Designing a minibinder against a bacterial DUF2262 domain-containing protein

The starting design is an 81-residue minibinder, and its target is a bacterial DUF2262 domain-containing protein. Every structure and binding outcome here is predicted by computation; none is measured.

Target sequence: MYNEDGHITWNIEGKAFASDASGGEFVLLSDGTIGFNSSEGETGRIAENIKELFSLLVNCPCFFDFLIPDLYKDKILLKKYADKIEKQYREEFKDITNYDWDEIKSEIARELDFPIDDNIAENTLMKFFEIATKEPQYQATYHEDDGSLTLSEPLISRPMGDWIRKNLGE

Starting binder sequence: RRRELRLELGEDGFFVFVFRLDDDDDDDDPAFREVEKLSKRFAVKFAEVLAKAAGDDEALEELDNFEKDDDPDEVLDFRFR

The predicted pose of the binder on its target:
Amino acid sequence: MYNEDGHITWNIEGKAFASDASGGEFVLLSDGTIGFNSSEGETGRIAENIKELFSLLVNCPCFFDFLIPDLYKDKILLKKYADKIEKQYREEFKDITNYDWDEIKSEIARELDFPIDDNIAENTLMKFFEIATKEPQYQATYHEDDGSLTLSEPLISRPMGDWIRKNLGE
Amino acid sequence: RRRELRLELGEDGFFVFVFRLDDDDDDDDPAFREVEKLSKRFAVKFAEVLAKAAGDDEALEELDNFEKDDDPDEVLDFRFR
Repeated sequence: MYNEDGHITWNIEGKAFASDASGGEFVLLSDGTIGFNSSEGETGRIAENIKELFSLLVNCPCFFDFLIPDLYKDKILLKKYADKIEKQYREEFKDITNYDWDEIKSEIARELDFPIDDNIAENTLMKFFEIATKEPQYQATYHEDDGSLTLSEPLISRPMGDWIRKNLGE
Repeated sequence: RRRELRLELGEDGFFVFVFRLDDDDDDDDPAFREVEKLSKRFAVKFAEVLAKAAGDDEALEELDNFEKDDDPDEVLDFRFR
């Protein structure tokens, strides 16, 4: 039995309400949480509810850089990595747009009435990790042309590269 | 049928959001309607902050018209520099 796409079924029903530039989909799940279907076929929850999604998007717009489960096992490494990624994001944002990301972020948080997270490694990212790994995880089943079934990979499933260990590990 | 607000930063679309701001099906799910309403508020406020930072009065006028106009096929695509 297929959904309207004919090839994908999900363990938790949902309705897509937004997408990213690559075609990934933000989905309101039947349990009230927010799921994400990546353009690469990965799936997972990303936020407890819609307001937590907005907080994630503003406090950590680079959250796709944090899809490495081993980062969450080492809080010191997670903090070092998050600081590096945030610095790179600020520099790239300024180089591309000529705007100061922290000023933009502060104004958005003020307009929408939620707090800025000054330590995403301890707060925003840990909330994201908790909901993304909560069982049962949000999963797709891909129905292949030969009749076989393939389960989607979890959203937080990327390997830690040697570069991270070499340059930030200890 | 869905209205979209697309936000692009820089020439390469470094920071891009696409939001489905109105739903043209007859979905009676009040939780989904609330998510759509809040997503519209989020997307519009985000775009307004960027347009104000850029001094882009034309973008601000387009956003004001987008909020008032209920055209189900409207797609807005903003590029902020």

The binder's second strand pairs with a target strand, making backbone hydrogen bonds to target Phe17 and Ser19. Its first helix lies across a largely hydrophobic surface that includes target Phe54, Leu57, Ile104, Ile108 and Leu112. Each trial makes replacements in the incumbent, the best design so far, and is compared with it.

1. F14P, L50F and A53K leave the rank about the same. In the second strand, binder Pro14 keeps target Tyr89 and Ile96 but loses Glu92 and Phe93. In the helix, binder Phe50 adds contact with target Phe93 and Tyr99, and binder Lys53 forms a salt bridge with target Glu103. Gains may offset losses, and the incumbent stays.

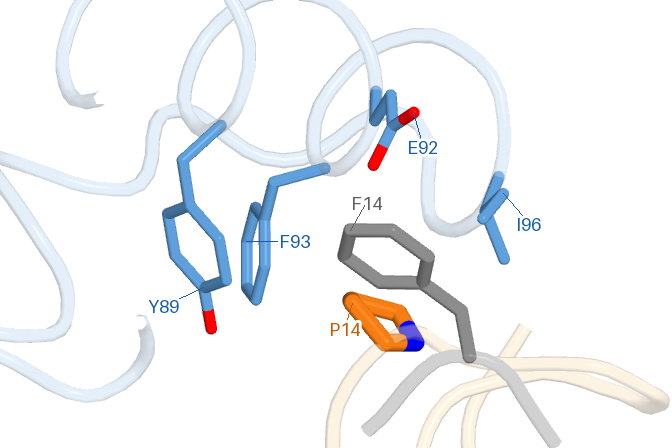
F14P beside target Tyr89, Glu92, Phe93 and Ile96, with the old side chain gray, the new one orange and target residues blue. These views use one predicted model apiece and draw its polar contacts as dashes; the description keeps to bonds found in a majority of the models.

2. With R20Y and A54I, the predicted effect is neutral. Binder Tyr20 preserves strand pairing and packs against target residues 17 to 19, but gives up arginine's salt bridge to target Glu25. In the helix, binder Ile54 loses alanine's contact with target Tyr99. The salt bridge appears dispensable, and the incumbent stands.

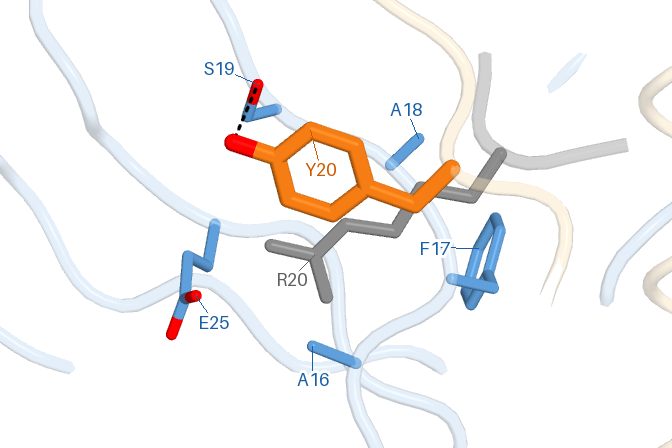
R20Y with target Ala16, Phe17, Ala18, Ser19 and Glu25.

3. F15Y and F42M are predicted to weaken binding. In the helix, binder Phe42 lies against target Phe54, Leu57, Val58 and Leu112, whereas methionine misses Leu57 and Val58. In the strand, binder Tyr15 only grazes target Pro61. Poorer hydrophobic packing at either site could be responsible, and the pair is discarded.

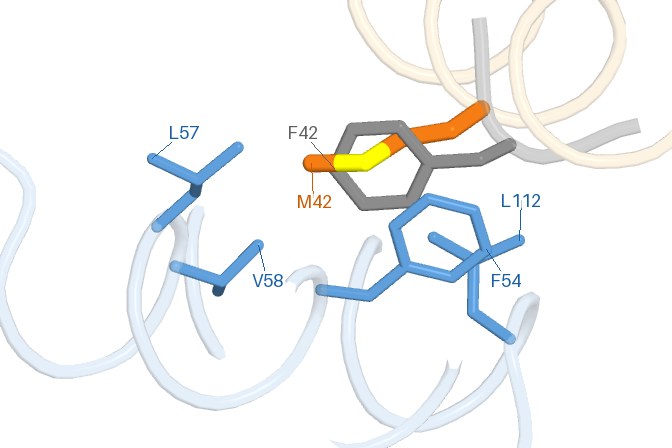
F42M with target Phe54, Leu57, Val58 and Leu112.

4. A31V and S39W, both in the helix, make little difference to the rank. Binder Val31, like alanine, hardly reaches target Leu28. Binder Trp39 packs far more widely than serine, against target Phe17, Ala18, Leu53, Phe54 and Leu57, but the backbone bond from binder Val18 to target Ser19 disappears. The bulk may come at the expense of strand pairing. Neither replacement is kept.

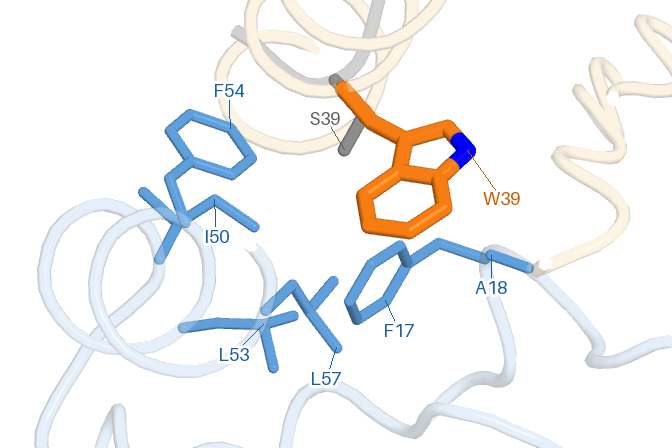
S39W with target Phe17, Ala18, Ile50, Leu53, Phe54 and Leu57.

5. The predicted effect of K52W, F80Y and R81H is negligible. Binder Trp52 gives the helix new contact with target Ile104. At the binder's C-terminus, Tyr80 and His81 only brush target Ile96, and the former backbone hydrogen bond to target Tyr99 is lost. These positions seem peripheral, and the incumbent remains.

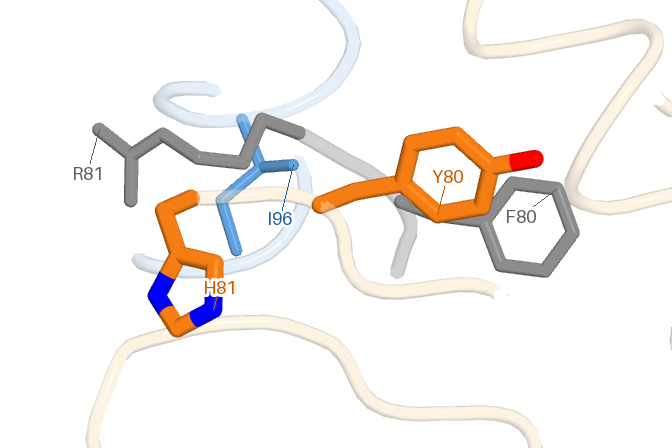
R81H and F80Y near target Ile96, with the old binder laid onto the new pose.

6. G10W, D29E and R81N, all in loops, rank level with the incumbent and are set aside. Binder Trp10 scarcely meets target Ile96 despite its size, binder Glu29 finds no stable partner, and binder Asn81 lacks the bond to target Tyr99. Binder Asp28 gains a salt bridge to target Lys15, while binder Arg20 loses its pairing with target Phe17.

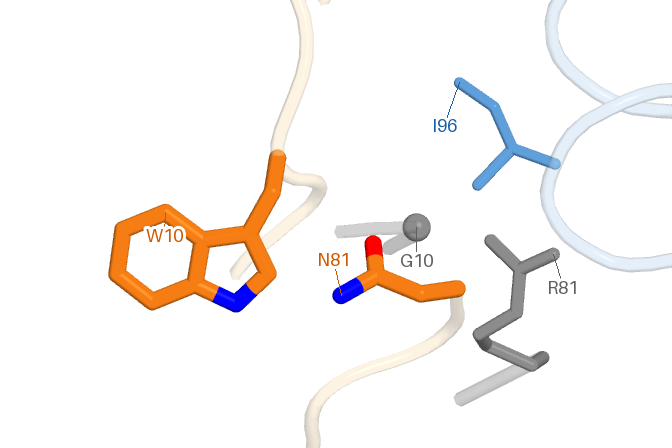
R81N and G10W near target Ile96, with the old binder laid onto the new pose.

7. F19A and L38A are predicted to strengthen binding. In the helix, binder Ala38 touches target Ile50 as well as Phe54, leucine's partner. In the strand, binder Ala19 largely releases target Ala18, but neighboring binder Val16, Phe17 and Val18 gain packing on target Asp20, Ala18 and Ser19, respectively. Smaller side chains may let the binder settle closer, though their contributions cannot be separated. This design becomes the incumbent.

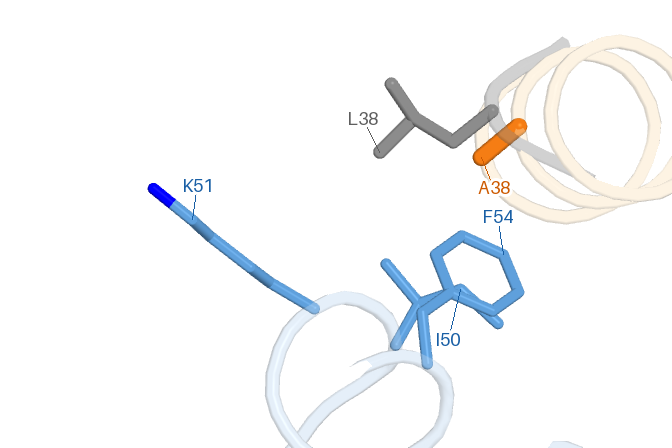
L38A with target Ile50, Lys51 and Phe54.

8. A design with F14L and F17H, both in the second strand, ranks lower. Binder Phe17 packs against target Ala18, Phe26 and Leu57, but the more polar histidine holds no lasting contact. The pose shifts, binder Leu14 only skims the target around Phe93, and binder residues 15 and 16 lose their packing. Histidine plausibly suits this hydrophobic site poorly, although neither replacement is isolated. Both are dropped.

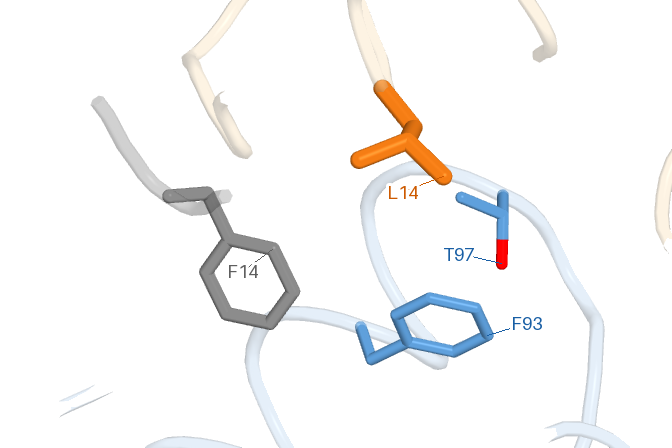
F14L near target Phe93 and Thr97, with the old binder laid onto the new pose.

9. F14I and S39T are predicted to leave binding essentially unchanged. Binder Ile14 retains phenylalanine's contacts with target Tyr89, Glu92, Phe93 and Ile96, and binder Thr39 rests on target Phe17 as serine does. Position 14 apparently needs no aromatic ring. The incumbent is retained.

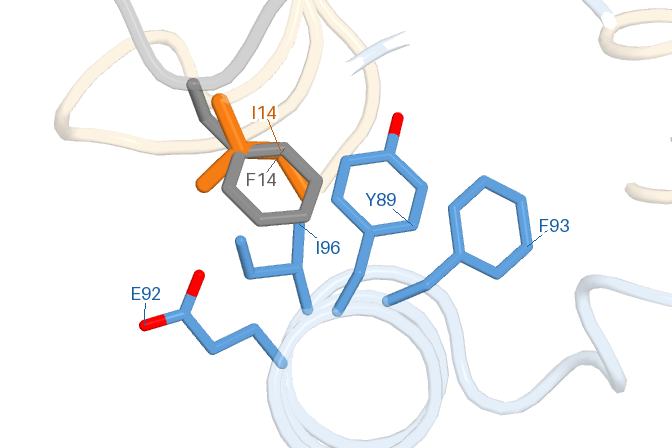
F14I with target Tyr89, Glu92, Phe93 and Ile96.

10. The loop replacements G10L and D27Q have no appreciable predicted effect. Binder Leu10 adds packing on target Glu92, Phe93 and Ile96 that glycine cannot supply, while uncharged binder Gln27 forfeits the salt bridge to target Lys15. The changes may cancel, and neither is carried forward.

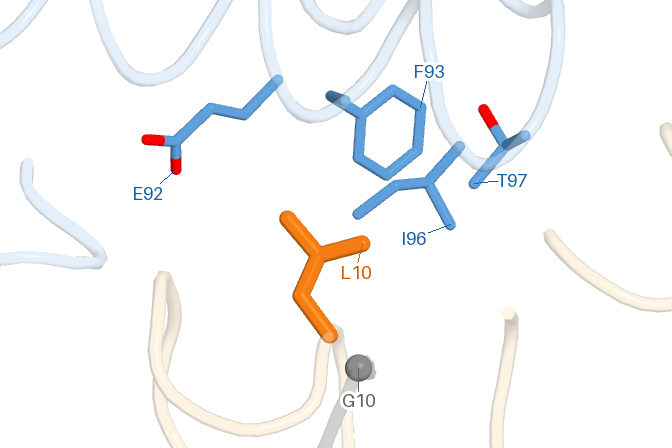
G10L with target Glu92, Phe93, Ile96 and Thr97.

11. For F42L and A54E, the predicted effect is strongly negative. Like methionine earlier, binder Leu42 keeps target Phe54 and Leu112 but misses Leu57 and Val58, and this time the pose shifts. Binder Glu54 remains as marginal to target Tyr99 as alanine is. The repeated loss suggests that this pocket needs the broad phenyl ring, though the new charge may also contribute. The incumbent stays.

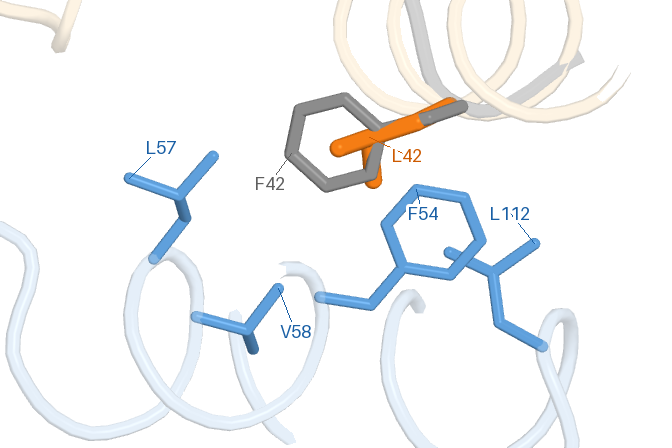
F42L with target Phe54, Leu57, Val58 and Leu112.

12. F46Y, A53S and F80M produce no real change in rank. In the helix, binder Tyr46 keeps target Ile108 but loses Val58 and Trp101, while binder Ser53 trades packing on target Tyr99 for a backbone hydrogen bond. In the third strand, binder Met80 still meets target Thr97. The lost packing seems tolerable in this combination, which is not adopted.

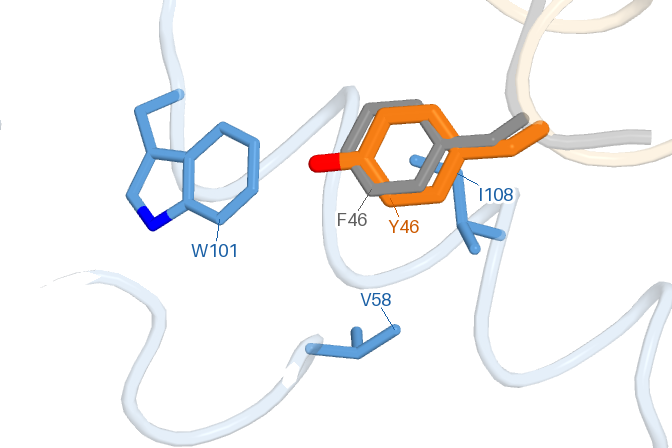
F46Y with target Val58, Trp101 and Ile108.

13. With F14L, F32L and A54Q, the design ranks higher. Binder Leu14 now preserves phenylalanine's packing and adds a backbone hydrogen bond to target Tyr89. At the helix ends, binder Gln54 packs on target Tyr99, and binder Leu32 keeps target Lys15 while releasing Ala16, Phe17 and Leu28. The salt bridge to target Lys15 passes from binder Asp27 to Asp29. No single replacement can be credited, but leucine's success here points to F17H as the likelier problem in trial 8. This is the new incumbent.

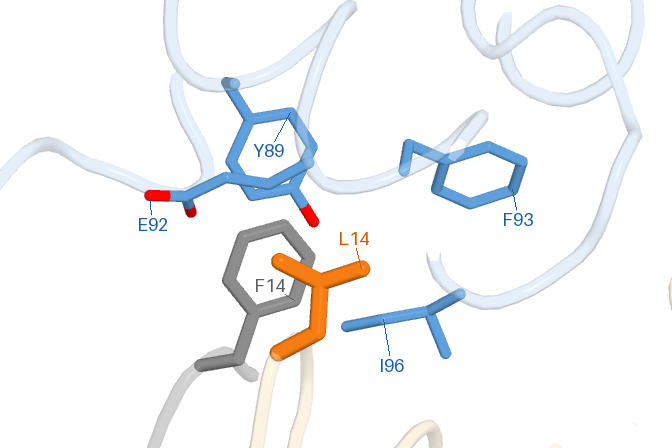
F14L with target Tyr89, Glu92, Phe93 and Ile96.

14. V18E, V49T and L50M have a negative predicted effect. Binder Glu18 keeps the strand pairing and adds a hydrogen bond to target Ser19. In the helix, binder Thr49 retains valine's contacts with target Ile104, Glu107 and Ile108, and binder Met50 packs more than leucine, on target Phe93, Thr97 and Ile104. The contacts do not explain the decline, though partly burying polar groups may be costly. The incumbent holds.

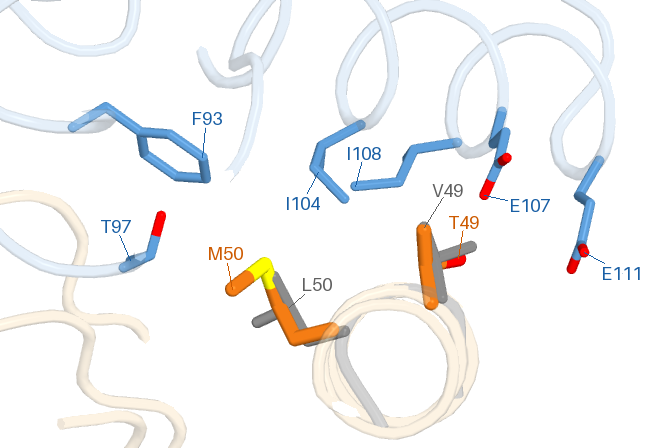
V49T and L50M with target Phe93, Thr97, Ile104, Glu107, Ile108 and Glu111.

15. L9R, A38E and L50F are predicted to weaken binding greatly. In the first strand, binder Arg9 loses leucine's packing on target Phe93 and Thr97. Binder Glu38 loses target Ile50 and puts a carboxylate against Phe54, and binder Leu14 no longer bonds to target Tyr89. Binder Phe50 packs on target Phe93 and was tolerated in trial 1, so charges at hydrophobic sites are the likelier cause. The set is discarded.

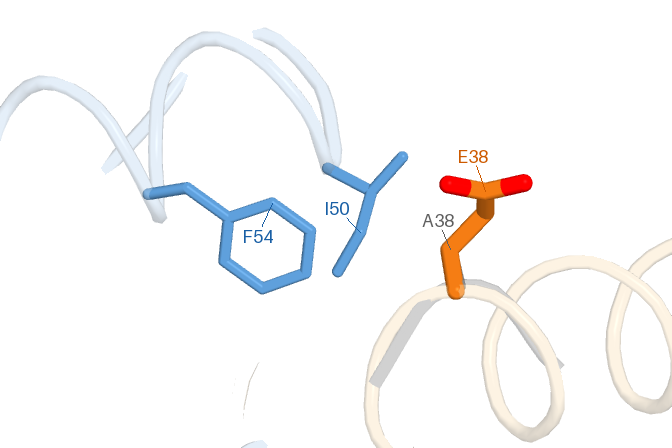
A38E with target Ile50 and Phe54.

The best design comes from trial 13 and carries F14L, F19A, F32L, L38A and A54Q. It ranks far higher than the start, and its interface is predicted with confidence.

Final binder sequence: RRRELRLELGEDGLFVFVARLDDDDDDDDPALREVEKASKRFAVKFAEVLAKAQGDDEALEELDNFEKDDDPDEVLDFRFR

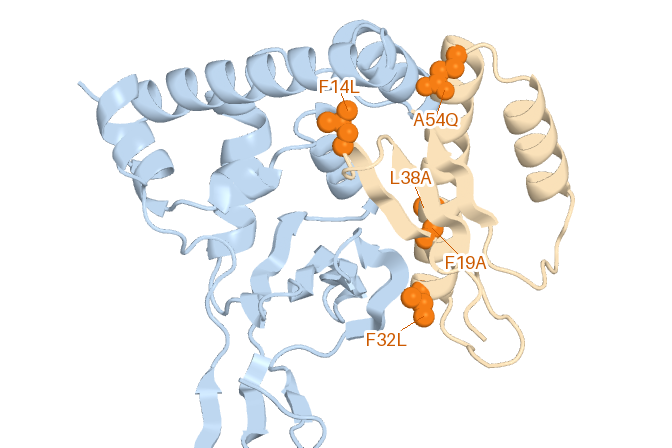
The final complex, with the target pale blue, the binder pale orange and side chains that differ from the start as orange spheres.

For this target, the predictions favor a paired strand beside a closely fitted hydrophobic helix. Binder residues 18 and 20 supply the backbone pairing, and phenylalanine at binder positions 17 and 42 covers the surface around target Leu57. Binder Val35, Phe46 and Val49 extend the helix's packing. Nonpolar residues at binder positions 9 and 14 suit the patch around target Phe93, with leucine sufficient at both. Alanine is favored at binder positions 19 and 38, at least as a pair, while the loops and C-terminus tolerate variation.

Because replacements came in groups, the cautions are inferences: avoid aliphatic substitutes for binder Phe42, histidine at 17, charges at 9 and 38, and perhaps polar side chains at 18 and 49. Extra bulk or extra contacts do not by themselves ensure stronger predicted binding.